The target is a Complex 1 LYR protein domain-containing protein from Opisthokonta.

Target sequence: MSDHRRRVLDLYKRLQYMGREYPGGPDKFRQRCYNAFKRQSTETDPEKIEKAIGLGEYVVKEIEALYSLRKYRAMKRRYYDEK

Starting minibinder sequence: SKELKEARKEFIESLKEIIEAAKKKGLKDLVEALEEAIKAVKKGDIKKILEAVIDVLIEQLAYLINNPHKASEKDVAFPELTMAEAVYRVAKLQ

All structures and binding outcomes described here are computed predictions, not measurements.

## Round 1: positions 47 and 87

Swapping K to W at position 47 and V to I at position 87 is predicted to weaken binding severely. In the starting template, binder K47 lies against target P23, and V87 against target L66 and L69. The variant cannot be placed reliably on the target, so contacts cannot explain the loss.

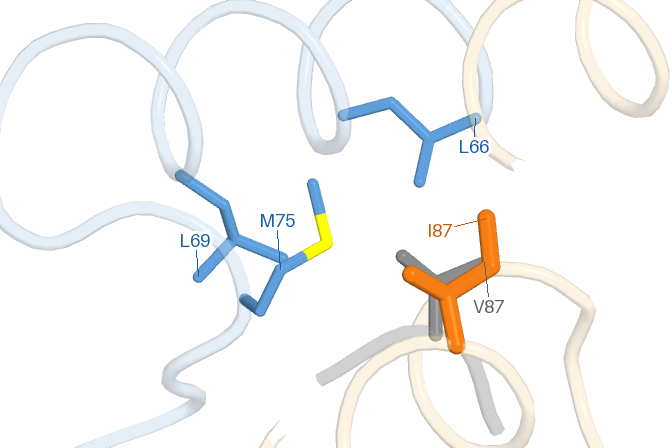
V to I at position 87, with the old side chain in gray, the new one in orange, and target L66, L69 and M75 in blue. These views use one predicted model apiece and draw its polar contacts as dashes; a bond that most other predictions lack is treated as absent in the text.

## Round 2: positions 46 and 69

With I to E at position 46 and H to Y at position 69, computed binding goes down sharply. Binder I46 grazes target R73 in the template, while the loop residue H69 meets target E43. Again no dependable complex emerges, leaving the cause open, and both swaps are dropped.

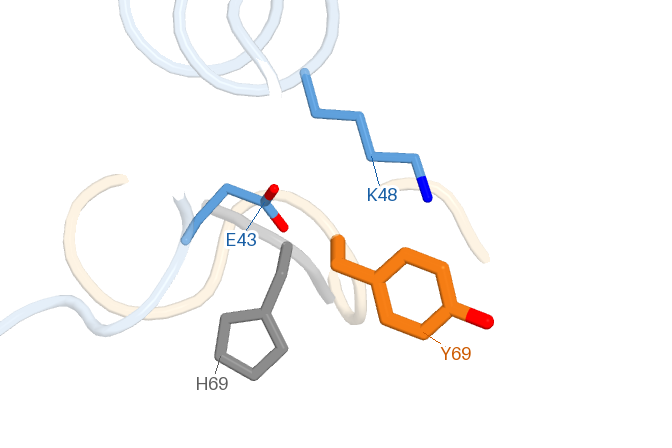
H to Y at position 69, with target E43 and K48.

## Round 3: position 73

Swapping E to P at position 73 leaves computed binding about the same. Either side chain rests against target L55, and binder V76 picks up target Y58. This loop position seems not to need its charge. The template stays as it is.

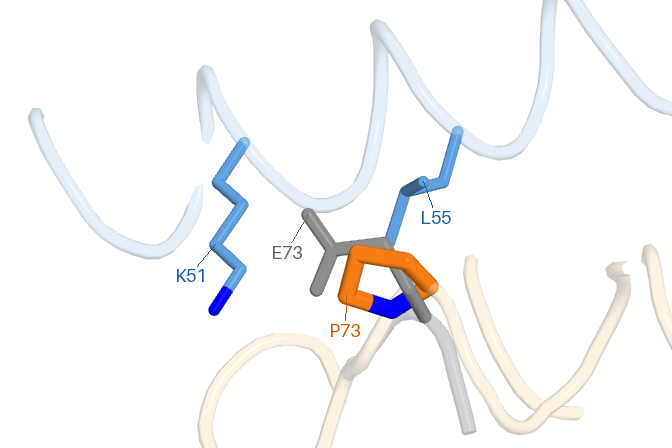
E to P at position 73, with target K51 and L55.

## Round 4: positions 46 and 72

Together, I to T at position 46 and S to T at position 72 make little difference to predicted binding. Position 46 loses a faint touch on target R73, position 72 still only skims target L55, and binder V87 leaves target L69. Both swapped residues are peripheral, which may explain the tolerance. Neither swap is kept.

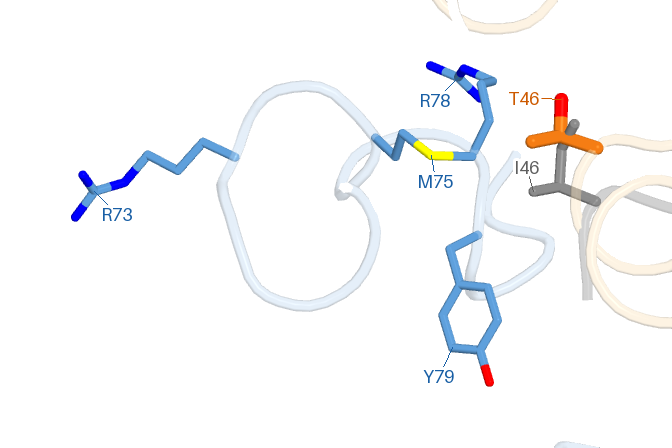
I to T at position 46, with target R73, M75, R78 and Y79.

## Round 5: position 50

The single swap of L to I at position 50 is predicted to improve binding. This residue in binder helix 3 stays against target R70 while trading target L66 for L69. The backbone of binder M83 gains a hydrogen bond to target E62, although binder K47 loses target P23, and binder E51 loses target Y22 and its salt bridge to K28.

Isoleucine is the size of leucine but branches nearer the backbone, so the gain plausibly comes from shape. This design becomes the template.

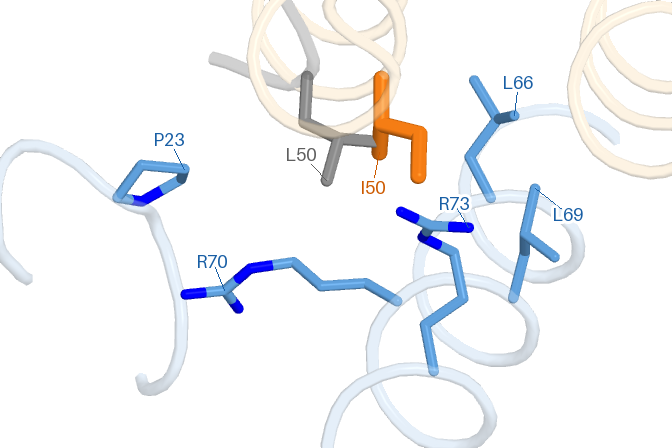
L to I at position 50, with target P23, L66, L69, R70 and R73.

## Round 6: positions 54 and 61

Combining I to V at position 54 with L to I at position 61 is predicted to impair binding. Position 54 exchanges target L66 for Y22 and I63. Position 61 keeps target L15 but gives up F37, G56 and V60 for V59. The backbone hydrogen bond from binder M83 disappears, and binder K47 approaches the similarly charged target R70. These indirect changes may contribute, but neither swap can be singled out. The template is unchanged.

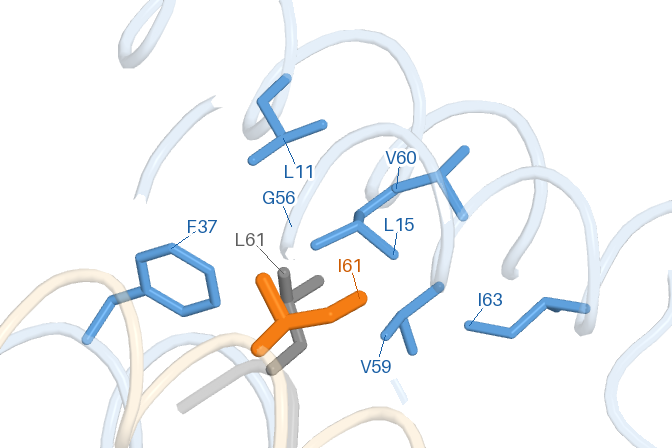
L to I at position 61, with target residues including L15, F37, G56, V59 and V60.

## Round 7: positions 54 and 82

After I to W at position 54 and T to Y at position 82, computed binding goes down steeply. In the template, binder I54 sits against target L66 and Y67, and binder T82 touches target Y58 and hydrogen-bonds to E62. The large rings may not fit, but with no trustworthy model of the complex, that is a guess. Both are discarded.

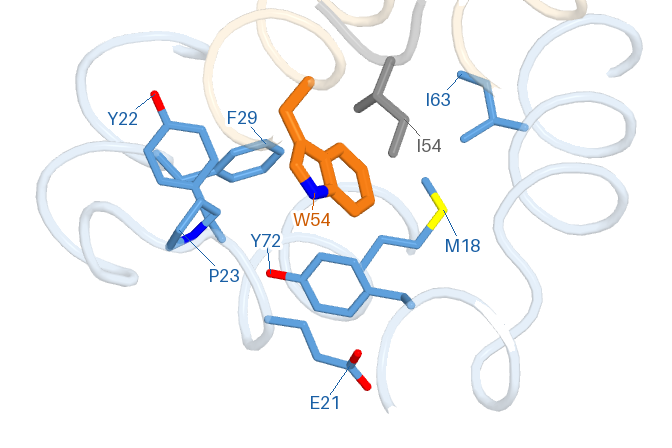
I to W at position 54, with target residues including Y22, P23, F29 and I63.

## Round 8: positions 46 and 58

Swapping I to E at position 46 and I to V at position 58 is predicted to weaken binding. Binder E46 adds a salt bridge to the existing contact with target R73. However, where I58 reaches target Y22, F29 and R32, the shorter valine reaches only F29, and binder M83 loses its hydrogen bond. The new charge pair apparently cannot offset these losses, and the template stands.

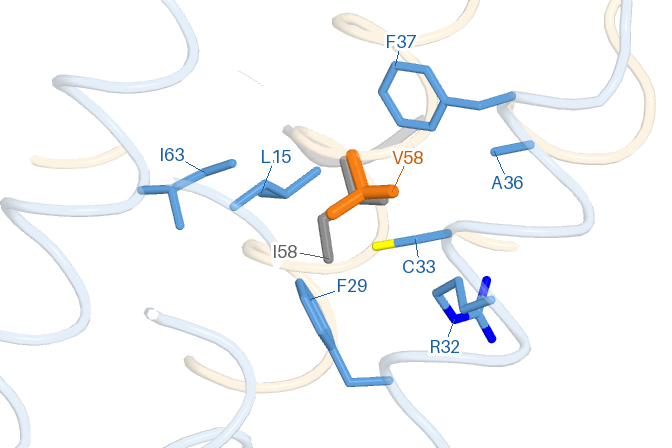
I to V at position 58, with target residues including F29, R32 and C33.

## Round 9: positions 47 and 54

With K to E at position 47 and I to V at position 54, computed binding goes up. Binder K47 has no stable partner in the template, whereas E47 forms a salt bridge with target R70. Binder V54 keeps target L66 and exchanges Y67 for Y22 and I63. Salt bridges also return between binder E51 and target K28, and between binder D55 and target R32.

In round 6, V54 comes with a lysine near target R70, so the charge reversal is an appealing explanation, though it is not isolated. Both swaps enter the template.

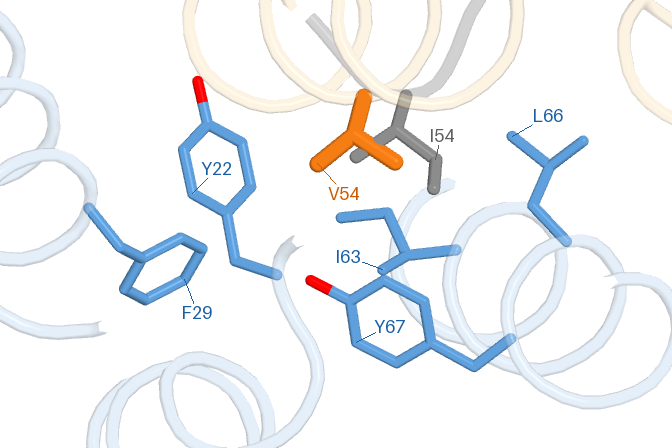
I to V at position 54, with target Y22, F29, I63, L66 and Y67.

## Round 10: positions 58 and 88

The pairing of I to F at position 58 with Y to D at position 88 is predicted to strengthen binding. Binder F58 retains target F29, R32 and C33 and extends to L15. In binder helix 4, D88 gives up the tyrosine's hydrogen bond to the backbone of target A65 and only brushes L69. Binder E51 also loses its salt bridge. Fuller occupation of the hydrophobic pocket may outweigh these costs, though the swaps are not tested apart. Both carry forward.

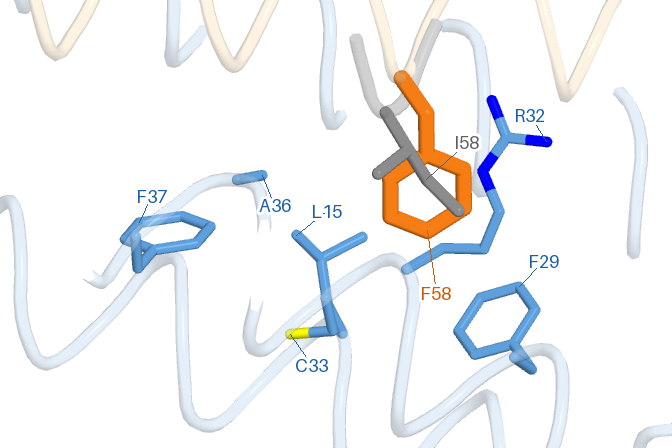
I to F at position 58, with target L15, F29, R32, C33, A36 and F37.

## Round 11: positions 61 and 73

Swapping L to I at position 61 and E to P at position 73 is predicted to improve binding. Binder I61 keeps target F37 and moves from G56 and V60 to L55 and V59. Position 73 loses its slight touch on target L55, though proline could stiffen the loop. Further along the interface, binder I50 and E51 gain contacts with the target loop from Y22 to G24, while binder V53 and V54 release target L66.

P73 is neutral in round 3 and I61 belongs to a losing pair in round 6, so their value probably depends on the surrounding residues. The template takes both.

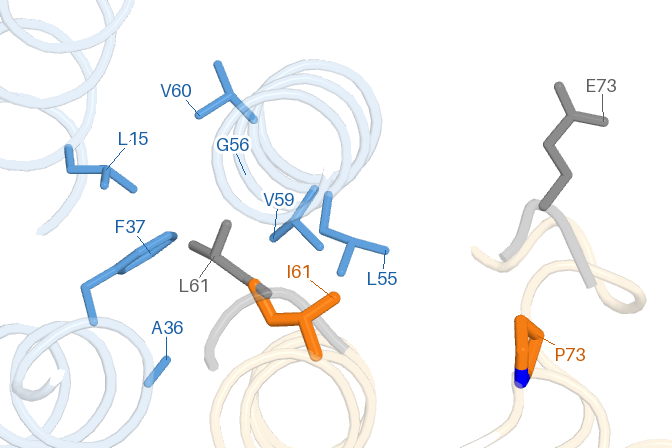
L to I at position 61 and E to P at position 73, with target residues including F37, L55 and V59.

## Round 12: positions 55 and 82

Together, D to A at position 55 and T to L at position 82 are predicted to impair binding greatly. Binder D55 hydrogen-bonds to target Y22 and forms a salt bridge with R32. Alanine still touches that arginine but can make neither bond. Position 82 is marginal before and after, making the lost aspartate the likelier cause. Neither swap is kept.

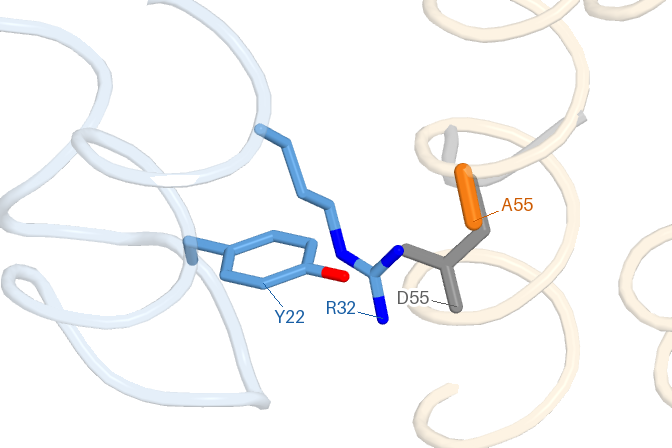
D to A at position 55, with target Y22 and R32.

## Round 13: positions 46 and 55

When I to E at position 46 accompanies D to W at position 55, computed binding goes down. Binder E46 again pairs with target R73. The tryptophan spreads across target Y22, K28, F29 and R32, but the aspartate's hydrogen bond and salt bridge are gone and the binder shifts. Broader contact seems a poor substitute for those polar bonds. The template is retained.

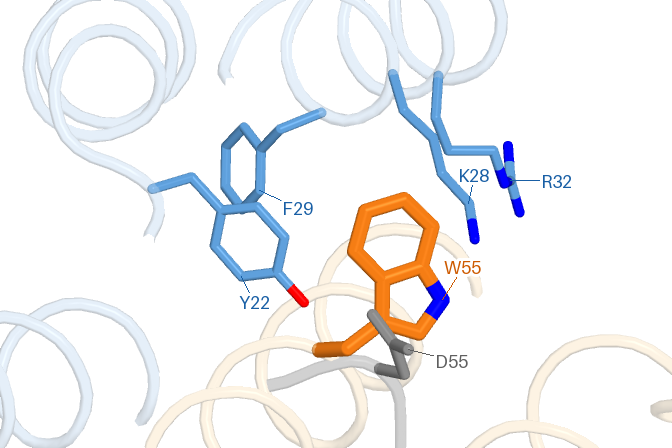
D to W at position 55, with target Y22, K28, F29 and R32.

## Round 14: positions 46 and 91

Swapping I to N at position 46 and A to E at position 91 is predicted to weaken binding by a wide margin. Binder N46 no longer holds target R73. Binder E91 forms a salt bridge with that arginine, replacing alanine's backbone hydrogen bond to it and its contact with target L69. The binder moves, and its E47 no longer lies against target R70. The rearrangement may cost more than the salt bridge returns, and both swaps are dropped.

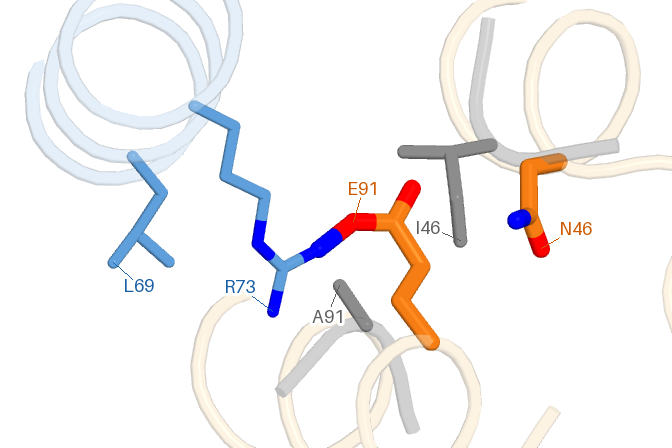
A to E at position 91 and I to N at position 46, with target L69 and R73.

## Round 15: position 59

On its own, E to S at position 59 is predicted to impair binding. Binder E59 only grazes target R32, serine has no lasting partner, and binder H69 loses a hydrogen bond to target K48. The direct contacts explain little, though longer-range attraction between the glutamate and arginine may matter. The template keeps E59.

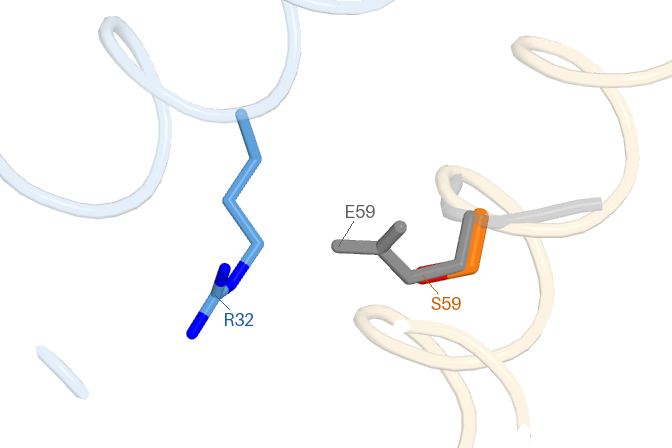
E to S at position 59, with target R32.

## Round 16: positions 61 and 84

With I to V at position 61 and A to L at position 84, computed binding goes down sharply. Binder V61 keeps target F37 and V59 but trades L55 for V60. Binder L84 preserves the backbone hydrogen bond to target E62 and now leans on A65 as well as L66, while binder I50 loses target P23 and L66. Less bulk at 61 or more at 84 could unsettle the fit, and this round cannot distinguish them. Neither swap is adopted.

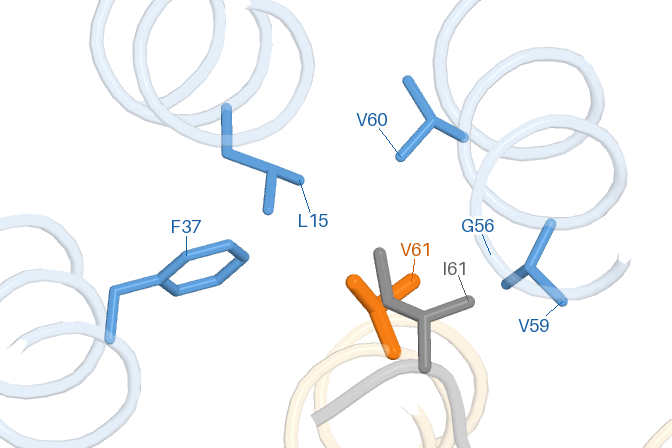
I to V at position 61, with the old binder overlaid on the new pose beside target L15, F37, G56, V59 and V60.

## The final design

The best design is the template from round 11, predicted to bind far better than the start. It carries the new residues E47, I50, V54, F58, I61, P73 and D88.

Final sequence: SKELKEARKEFIESLKEIIEAAKKKGLKDLVEALEEAIKAVKKGDIEKIIEAVVDVLFEQIAYLINNPHKASPKDVAFPELTMAEAVDRVAKLQ

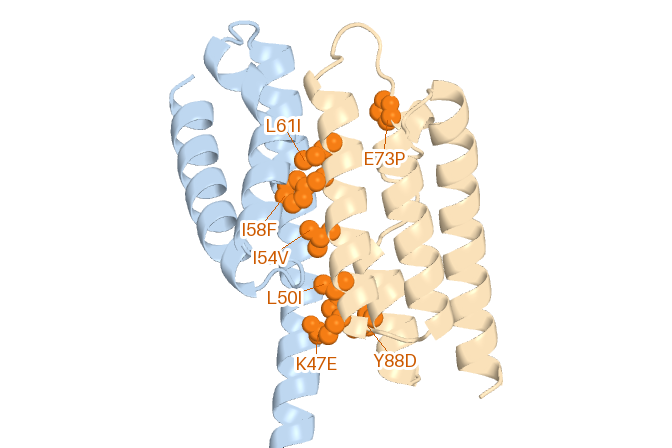
The whole final complex, with the target in pale blue, the binder in pale orange and the side chains that differ from the start as orange spheres.

## What this target wants

The predictions favor a hydrophobic stripe along binder helix 3. It places isoleucine at 50 against target P23, L66 and R70, a compact side chain at 54 against target Y22, F29 and I63, phenylalanine at 58 by target F29 and C33, and isoleucine at 61 against target F37, L55 and V59. Binder L57, L64 and I65 extend it. Of the adopted swaps, only I50 shows a benefit in isolation.

Beside the stripe, the models favor acidic residues: E47 facing target R70, D55 bonding to target Y22 and R32, and E59 near that same R32. Binder helix 4 contributes backbone hydrogen bonds, from M83 and A84 to target E62 and from A91 to target R73, and alanine appears the safer choice at 84 and 91.

The predictions argue against removing the acid at 55 or 59. With less certainty, because the swaps come in pairs, they also disfavor tryptophan at 47 or 54 and valine at 58 or 61. A new salt bridge to target R73 is not enough by itself, since every design modelled with one has weaker predicted binding than its template.